Side-chain changes in a minibinder for an actinomycete flavoprotein domain

The target is a flavoprotein domain-containing protein from Actinomycetes, represented by this sequence: MLYPVVCAAPPARHIDELVEFLHQAGWCICVIPTPRAASWIDHHVLEQRTGYPIRHDHRLPGDPDSLPRADAVAVVPATFNTINKWAAGISDTFALGILNEAIGLEIPVVVRHHTSLGSRVVQAVARSL

The starting binder, 63 residues long, is: MKVLTLDQVAELIRRGPDEPETHSILPPGASPEVRREMERLSRIIARLFSRIERILAAEAAAQ

The predicted pose of the binder on its target:
């Protein structure tokens, strides 16, 4: 079971392609958008392809339709806002709650960064790492 | 696959990396099987996002 945490950056508009390929690779998927990203994705298409509702709200823990336990989490795409809140321990959204819980439960996380074209102060550190 | 701590990922994104990157945050006791599966997942994600970013660039050029 994989939780794609989808942040509000342009690649989020094409997240359905990622979901399709990960399903073909054998992953069960539940998409977890940030509140801002929730308006960037097609909920109907993603719910049909995953078999799970799109979740961005804390309202539904522990009932019969609660989410399965994740084996991995992906932050795809990752944004400045989400990563900084996560590093500071902020859990004011369902998505951030999932990310903080993943750290505490020792669930592995993969992060895909997205750079804006206007980010000219970007260091070469990422290339050298 | 680059394996970083959350604090290292946060520092990297605050600087704004020049190119898109994929990193993993692994638990300290991650088994070799978990590491291999996360490497596979990381490669899939990197490949698909590179394609998505090319699509986005083509869309921007068409405006």
């Amino acid at each position: 079971m994989l939780y794609p945490v989808v942040c509000a950056a342009p690649p989020a508009r094409h997240i359905d392609e990622l979901v399709e390929f990960l399903h073909q690779a054998g992953w069960c998927i539940c998409v977890i958008p940030t509140p801002r990203a929730a308006s960037w994705i097609d909920h109907h298409v993603l719910e049909q392809r995953t078999g799970y509702p799109i979740r961005h709200d804390h309202r539904l823990p522990g009932d019969p339709d609660s989410l399965p336990r994740a084996d991995a989490v992906a932050v795809v795409p990752a944004t400045f806002n989400t990563i900084n809140k996560w590093a500071a321990g902020i859990s004011d959204t369902f998505a951030l709650g999932i990310l903080n819980e993943a750290i505490g439960l020792e669930i592995p996380v993969v992060v895909r960064h997205h750079t804006s074209l206007g980010s000219r102060v970007v260091q070469a550190v990422a290339r050298s790492l | 696959m680059k394996v970083l701590t959350l604090d290292q990922v946060a520092e990297l994104i605050r600087r704004g990396p020049d190119e898109p990157e994929t990193h993993s945050i692994l638990p300290p006791g991650a088994s070799p099987e978990v590491r291999r599966e996360m490497e596979r997942l990381s490669r899939i994600i990197a490949r698909l996002f590179s394609r998505i970013e090319r699509i986005l660039a083509a869309e921007a050029a068409a405006q």

The site has three parts. The binder's first helix lies against target F80, I83, W86 and A87. A binder strand pairs with target V109, V111 and H113 through backbone hydrogen bonds. The second helix covers a largely nonpolar surface that includes target P11, L18, V76 and V110, with target R112 alongside.

All structures and binding effects here come from computation, and none is an experimental measurement. Each mutant is built on the baseline, the best design so far. Residues belong to the binder unless marked as the target's.

The first mutant is R15I/E19D/F49K. R15 contacts target Q123, E19 grazes target T115, and F49 sits among target P11, I15, L18, V76, P77 and R112. Predicted binding is much weaker, and the binder cannot be placed reliably. A likely cause is the positive lysine, set among nonpolar groups and beside an arginine, though the other changes may contribute.

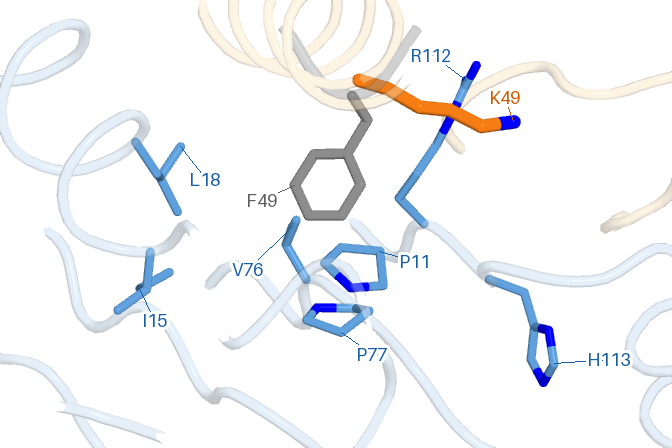
F49K with target P11, I15, L18, V76, P77 and R112, showing the old side chain in gray, the new one in orange and target residues in blue. Throughout, dashed lines are the polar contacts of just the one model drawn; the description keeps to bonds found in a majority of the models.

L6F enlarges a first-helix residue that rests on target W86 and A87. Predicted binding is essentially unchanged. The ring keeps target W86 and trades target A87 for I103, while R14 loses its hydrogen bond to target N84. Gains and losses may cancel.

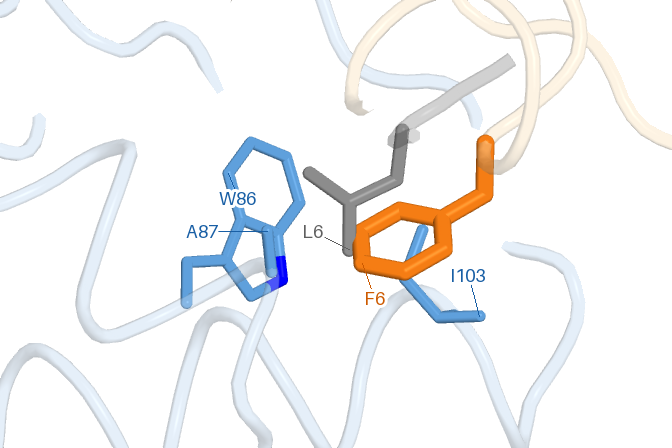
L6F with target W86, A87 and I103.

In R15F/P27G/I55Y, R15 contacts target Q123, the loop residue P27 lies against target E106 and P108, and I55 skims target H14 and E17. The calculation has no clear preference. F15 forms a backbone hydrogen bond to target R127 and Y55 meets target H14, but G27 gives up most of the proline's contact. R15 appears replaceable.

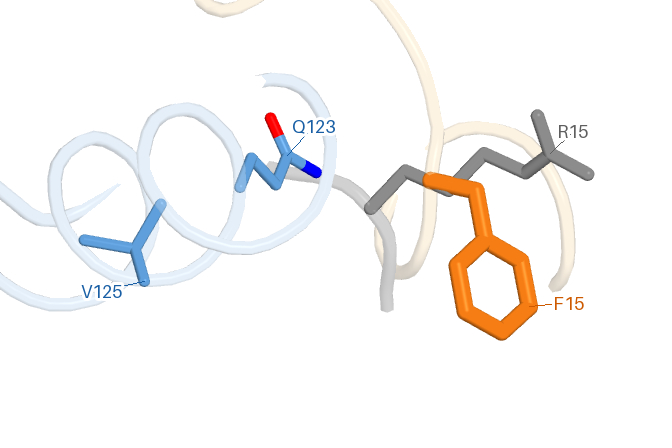
R15F with target Q123 and V125.

D7W/I13W/R15N alters the first helix, where D7 brushes target A87, I13 contacts target F80, I83 and H113, and R15 meets target Q123. Computed binding stays level. W13 reaches further, adding target A78 and T79, while W7 finds no lasting partner and N15 only grazes target R127. Position 13 seems to have room for a ring.

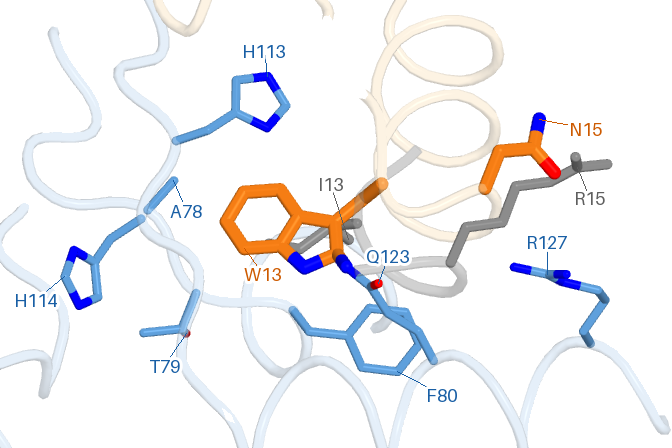
I13W and R15N with target A78, T79, F80, H113, Q123 and R127.

Next comes S24M/S50W/I52N. The serines lie at the margin, S24 near target V109 and V110 and S50 near target R112, while I52 contacts target P11 and H14. Predicted affinity holds steady. The larger M24 and W50 remain marginal, and N52 keeps target H14 but loses P11. Bulk probably adds little unless it settles against the target.

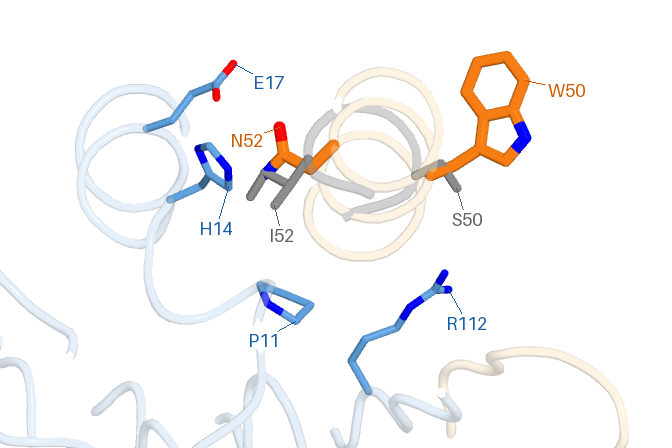
I52N and S50W with target P11, H14, E17 and R112.

L56D puts a charge late in the second helix, where leucine covers target P10, P11 and H14. Predicted binding is about the same. The aspartate only skims those residues, and S50 gains a hydrogen bond to target R112. The leucine's contacts may be worth little.

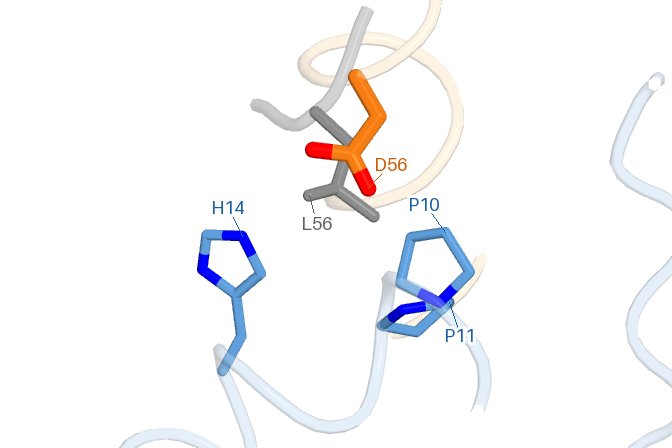
L56D with target P10, P11 and H14.

A10V/E37K/F49K changes A10, which lightly touches target I83, N84 and A87; E37, which lies against target W27; and F49, in its nonpolar pocket. Computed binding goes down, and no dependable bound arrangement emerges. F49K has now accompanied a loss with different companions, which strengthens the suspicion that the pocket resists lysine.

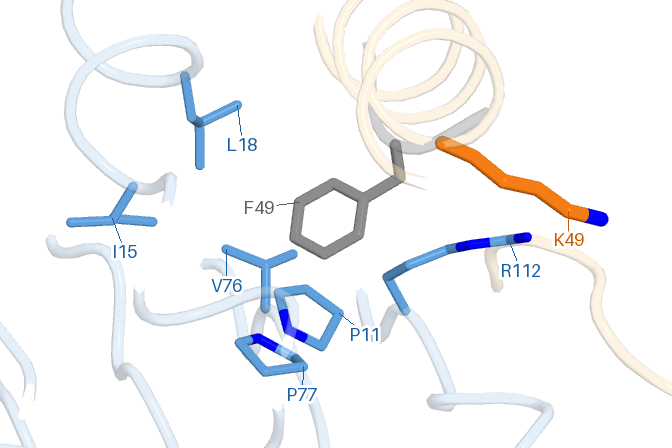
F49K with target P11, I15, L18, V76, P77 and R112.

E37N/S50Q/L56G acts along the second helix, at contacts with target W27 (E37), R112 (S50, faintly) and P10, P11 and H14 (L56). Predicted binding is unchanged. N37 and Q50 touch the target only lightly, and G56 has no persistent contact. Together with L56D, this suggests that the side chain at 56 is dispensable.

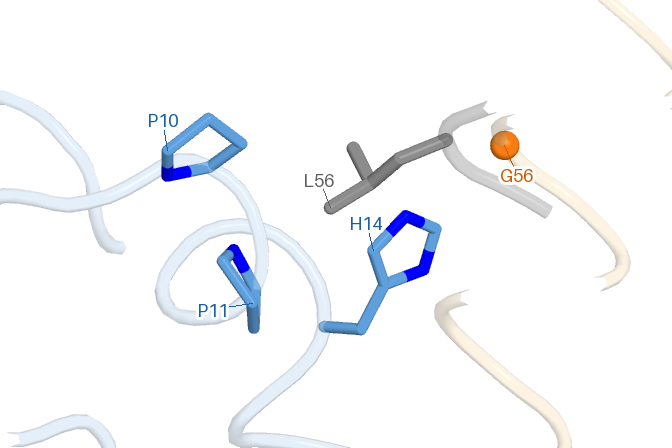
L56G with target P10, P11 and H14.

I45W/L48M/I52Y alters the same helix's binding face. I45 contacts target V76, V110 and R112, L48 meets target L18 and F21, and I52 meets target P11 and H14. The mutant is disfavored by the calculation, and its position on the target becomes uncertain. Large rings may crowd a closely fitted surface, but no single change can be blamed.

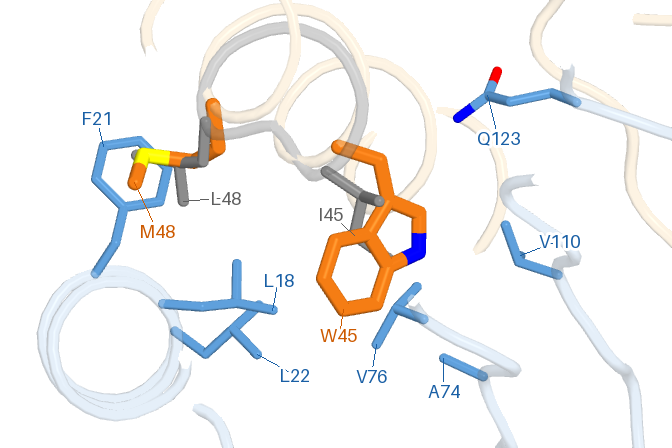
I45W and L48M with target L18, F21, L22, A74, V76 and V110.

In V9I/E19L/L56M, V9 contacts target I83, E19 grazes target T115, and L56 covers target P10, P11 and H14. Predicted affinity neither rises nor falls appreciably. M56 preserves the leucine's contacts, L19 reaches target H113, and I9 loosens against target I83. E21 also gains a salt bridge to target R112, a reminder that new contacts need not bring a net benefit.

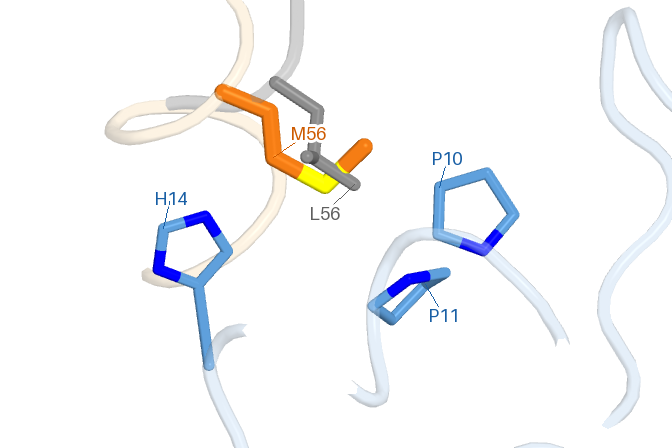
L56M with target P10, P11 and H14.

H23Y changes a strand residue whose backbone hydrogen-bonds to target V111 and whose ring lies against target H113. Predicted binding is stronger, and this mutant becomes the baseline. Tyrosine keeps both interactions. P17 now meets target H113 and L41 meets target L22, while some helix contacts lapse. The larger ring may fit better beside the target's histidine, though the contacts alone do not explain the gain.

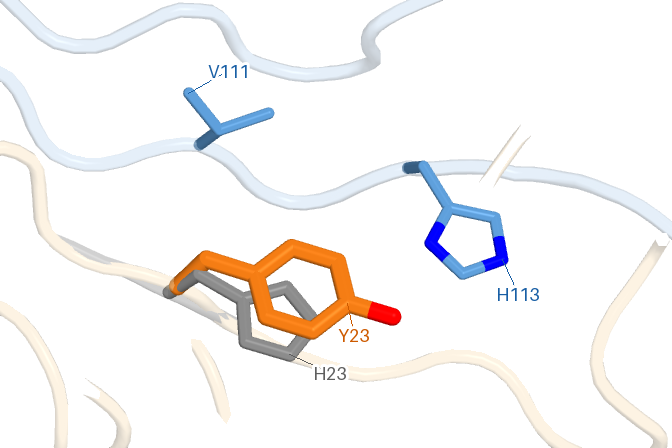
H23Y with target V111 and H113.

A10M/I44V/A46P follows. A10 lightly touches target I83, N84 and A87, I44 contacts target F21 and L22, and A46 skims target R112. Computed binding hardly moves. M10 engages the alanine's neighbors more fully, but V44 loses target L22 and the salt bridge from E53 to target R112 disappears. Proline also tends to strain helices, so a benefit at 10 could be masked.

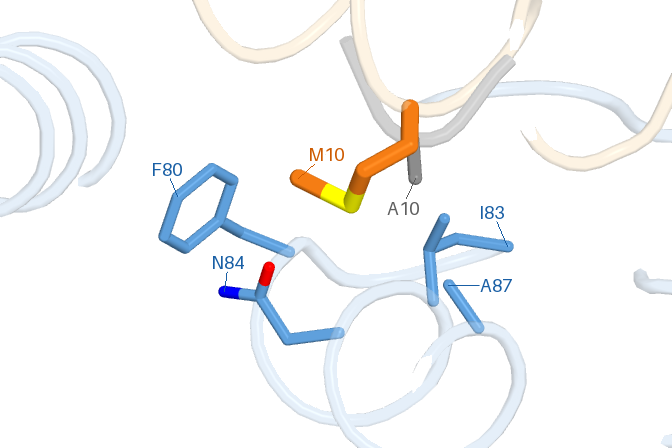
A10M with target F80, I83, N84 and A87.

In E21V/I25T/F49H, E21 and I25 pair through their backbones with target H113 and V109, respectively, and I25 also contacts target W86. F49 lies among target P11, L18, V76, P77 and R112. Predicted affinity falls sharply. The backbone bonds survive, but T25 loses target W86, and H49 loses target L18, V76 and P77 while picking up H114. Smaller, more polar side chains probably leave both nonpolar patches poorly covered.

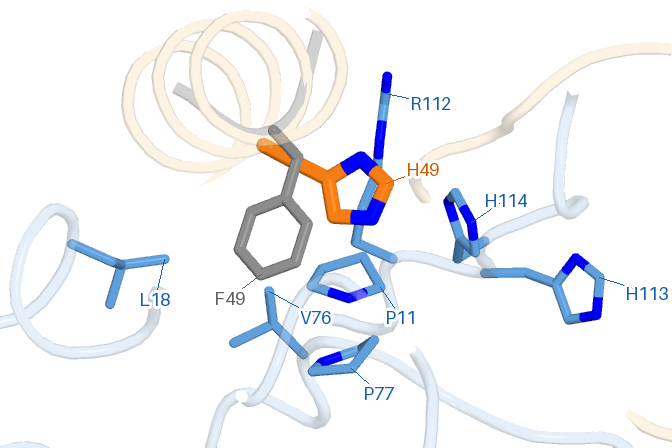
F49H with target P11, L18, V76, P77, R112 and H114.

S42V/F49W/S50E changes S42, which brushes target V110; F49, in its pocket; and S50, which in this baseline hydrogen-bonds to target R112. Predicted binding is reduced. V42 settles against target V110, but W49 loses target L18, E50 has no stable partner, and the backbone bond from E21 to target H113 is lost. Tryptophan may be too bulky here, which would mean that the pocket selects for shape as well as nonpolar character.

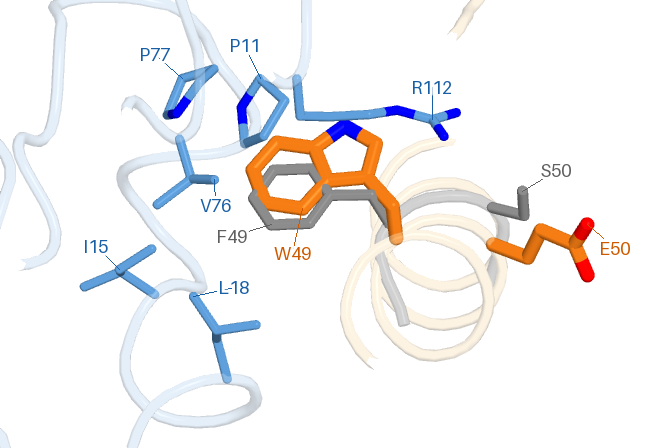
F49W and S50E with target P11, I15, L18, V76, P77 and R112.

In L12R/I13F/L48Q, L12 has no regular target contact, I13 meets target F80, I83 and H113, and L48 meets target L18 and F21. The calculation favors this mutant, and all three changes join the baseline. F13 adds target A78, T79 and V111, R12 stays clear of the target, and Q48 keeps the leucine's partners. A better-filled recess at 13 is a plausible reason. However, the earlier W13 mutant spread similarly with no net gain, and F13 is never tested alone.

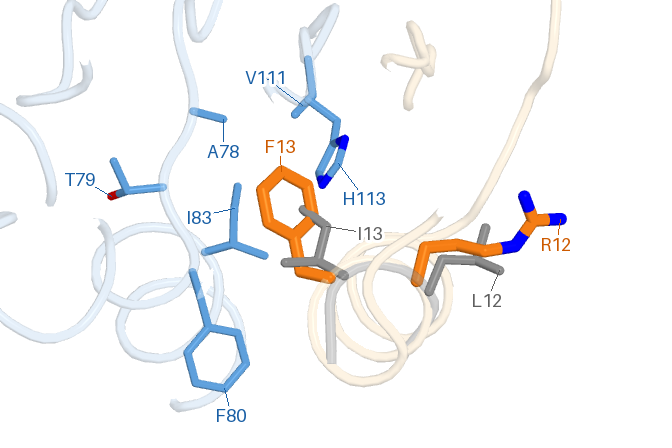
I13F and L12R with target A78, T79, F80, I83, V111 and H113.

A10L/S24V/E53D replaces A10, now grazing target I83 and A87; S24, skimming target V109 and V110; and E53, which forms a salt bridge to target R112 and a hydrogen bond to target H114. Predicted affinity rises, and this becomes the baseline. L10 contacts target F80, I83, N84 and A87, and V24 rests on target V110. The shorter D53 gives up both polar bonds. Added nonpolar contact may outweigh that loss, although the similar contacts of M10 brought no net gain with its companions.

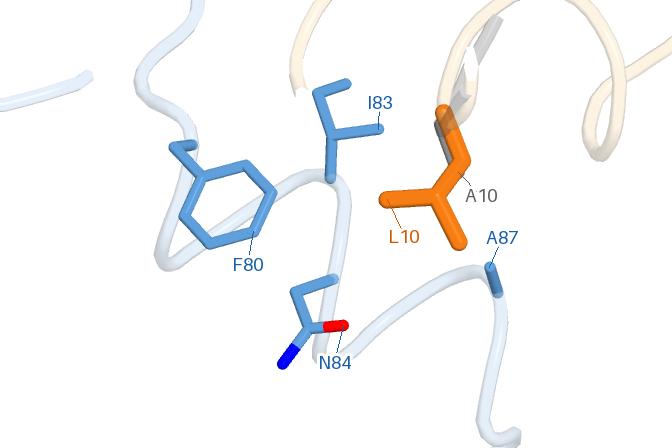
A10L with target F80, I83, N84 and A87.

V24A trims the strand residue resting on target V110. Predicted binding is little changed, so V24 stays. Alanine only brushes target V109 and V110, which suggests that the preceding gain owes more to A10L or E53D than to the valine.

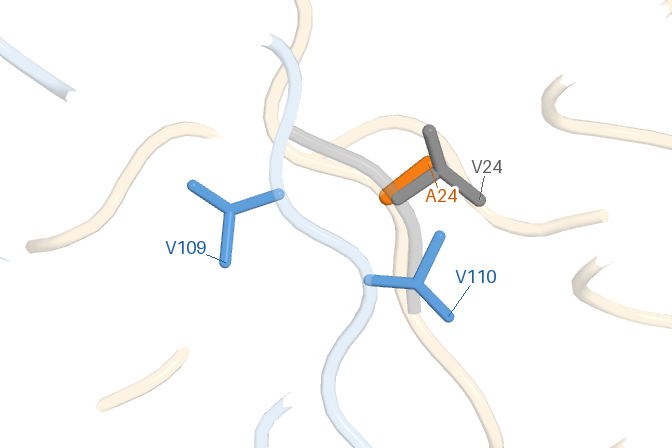
V24A with target V109 and V110.

The best design overall carries A10L/L12R/I13F/H23Y/S24V/L48Q/E53D. It is confidently placed on the target, and its predicted binding is much stronger than that of the starting binder. Its sequence is: MKVLTLDQVLERFRRGPDEPETYVILPPGASPEVRREMERLSRIIARQFSRIDRILAAEAAAQ

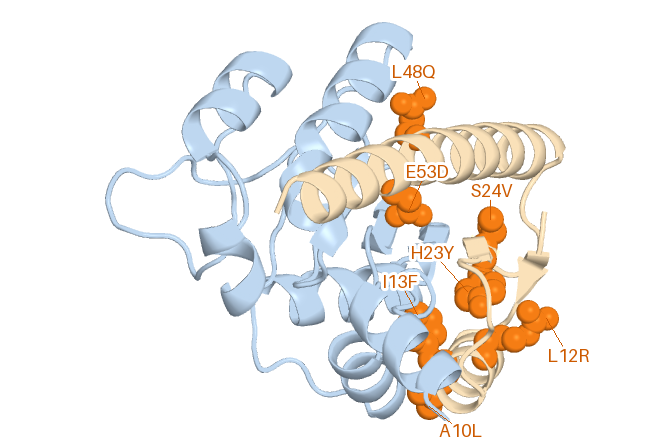
The final complex, with the target in pale blue, the binder in pale orange and side chains that differ from the start as orange spheres.

Against this target, the predictions favor a paired strand flanked by well-fitted nonpolar side chains. On the first helix, they favor leucine at 10 and phenylalanine at 13 over target F80 and I83, although both arrive with other changes. On the strand, they favor intact backbone pairing at 21, 23 and 25, with tyrosine at 23 beside target H113, the only gain traced to a single change. A nonpolar residue at 25 appears useful for covering target W86.

On the second helix, the predictions favor keeping phenylalanine at 49, against target P11, V76 and P77, and isoleucine at 45, over target V76 and V110. Every mutant with lysine, histidine or tryptophan at 49 is disfavored, though none carries that change alone. Positions 15, 24 and 56 tolerate varied side chains, 48 accepts glutamine, and the salt bridge from 53 appears expendable. The designs to avoid, by these calculations, put charge or polarity into the pocket at 49, shed contact with target W86 at 25, or crowd the second helix's binding face with larger rings.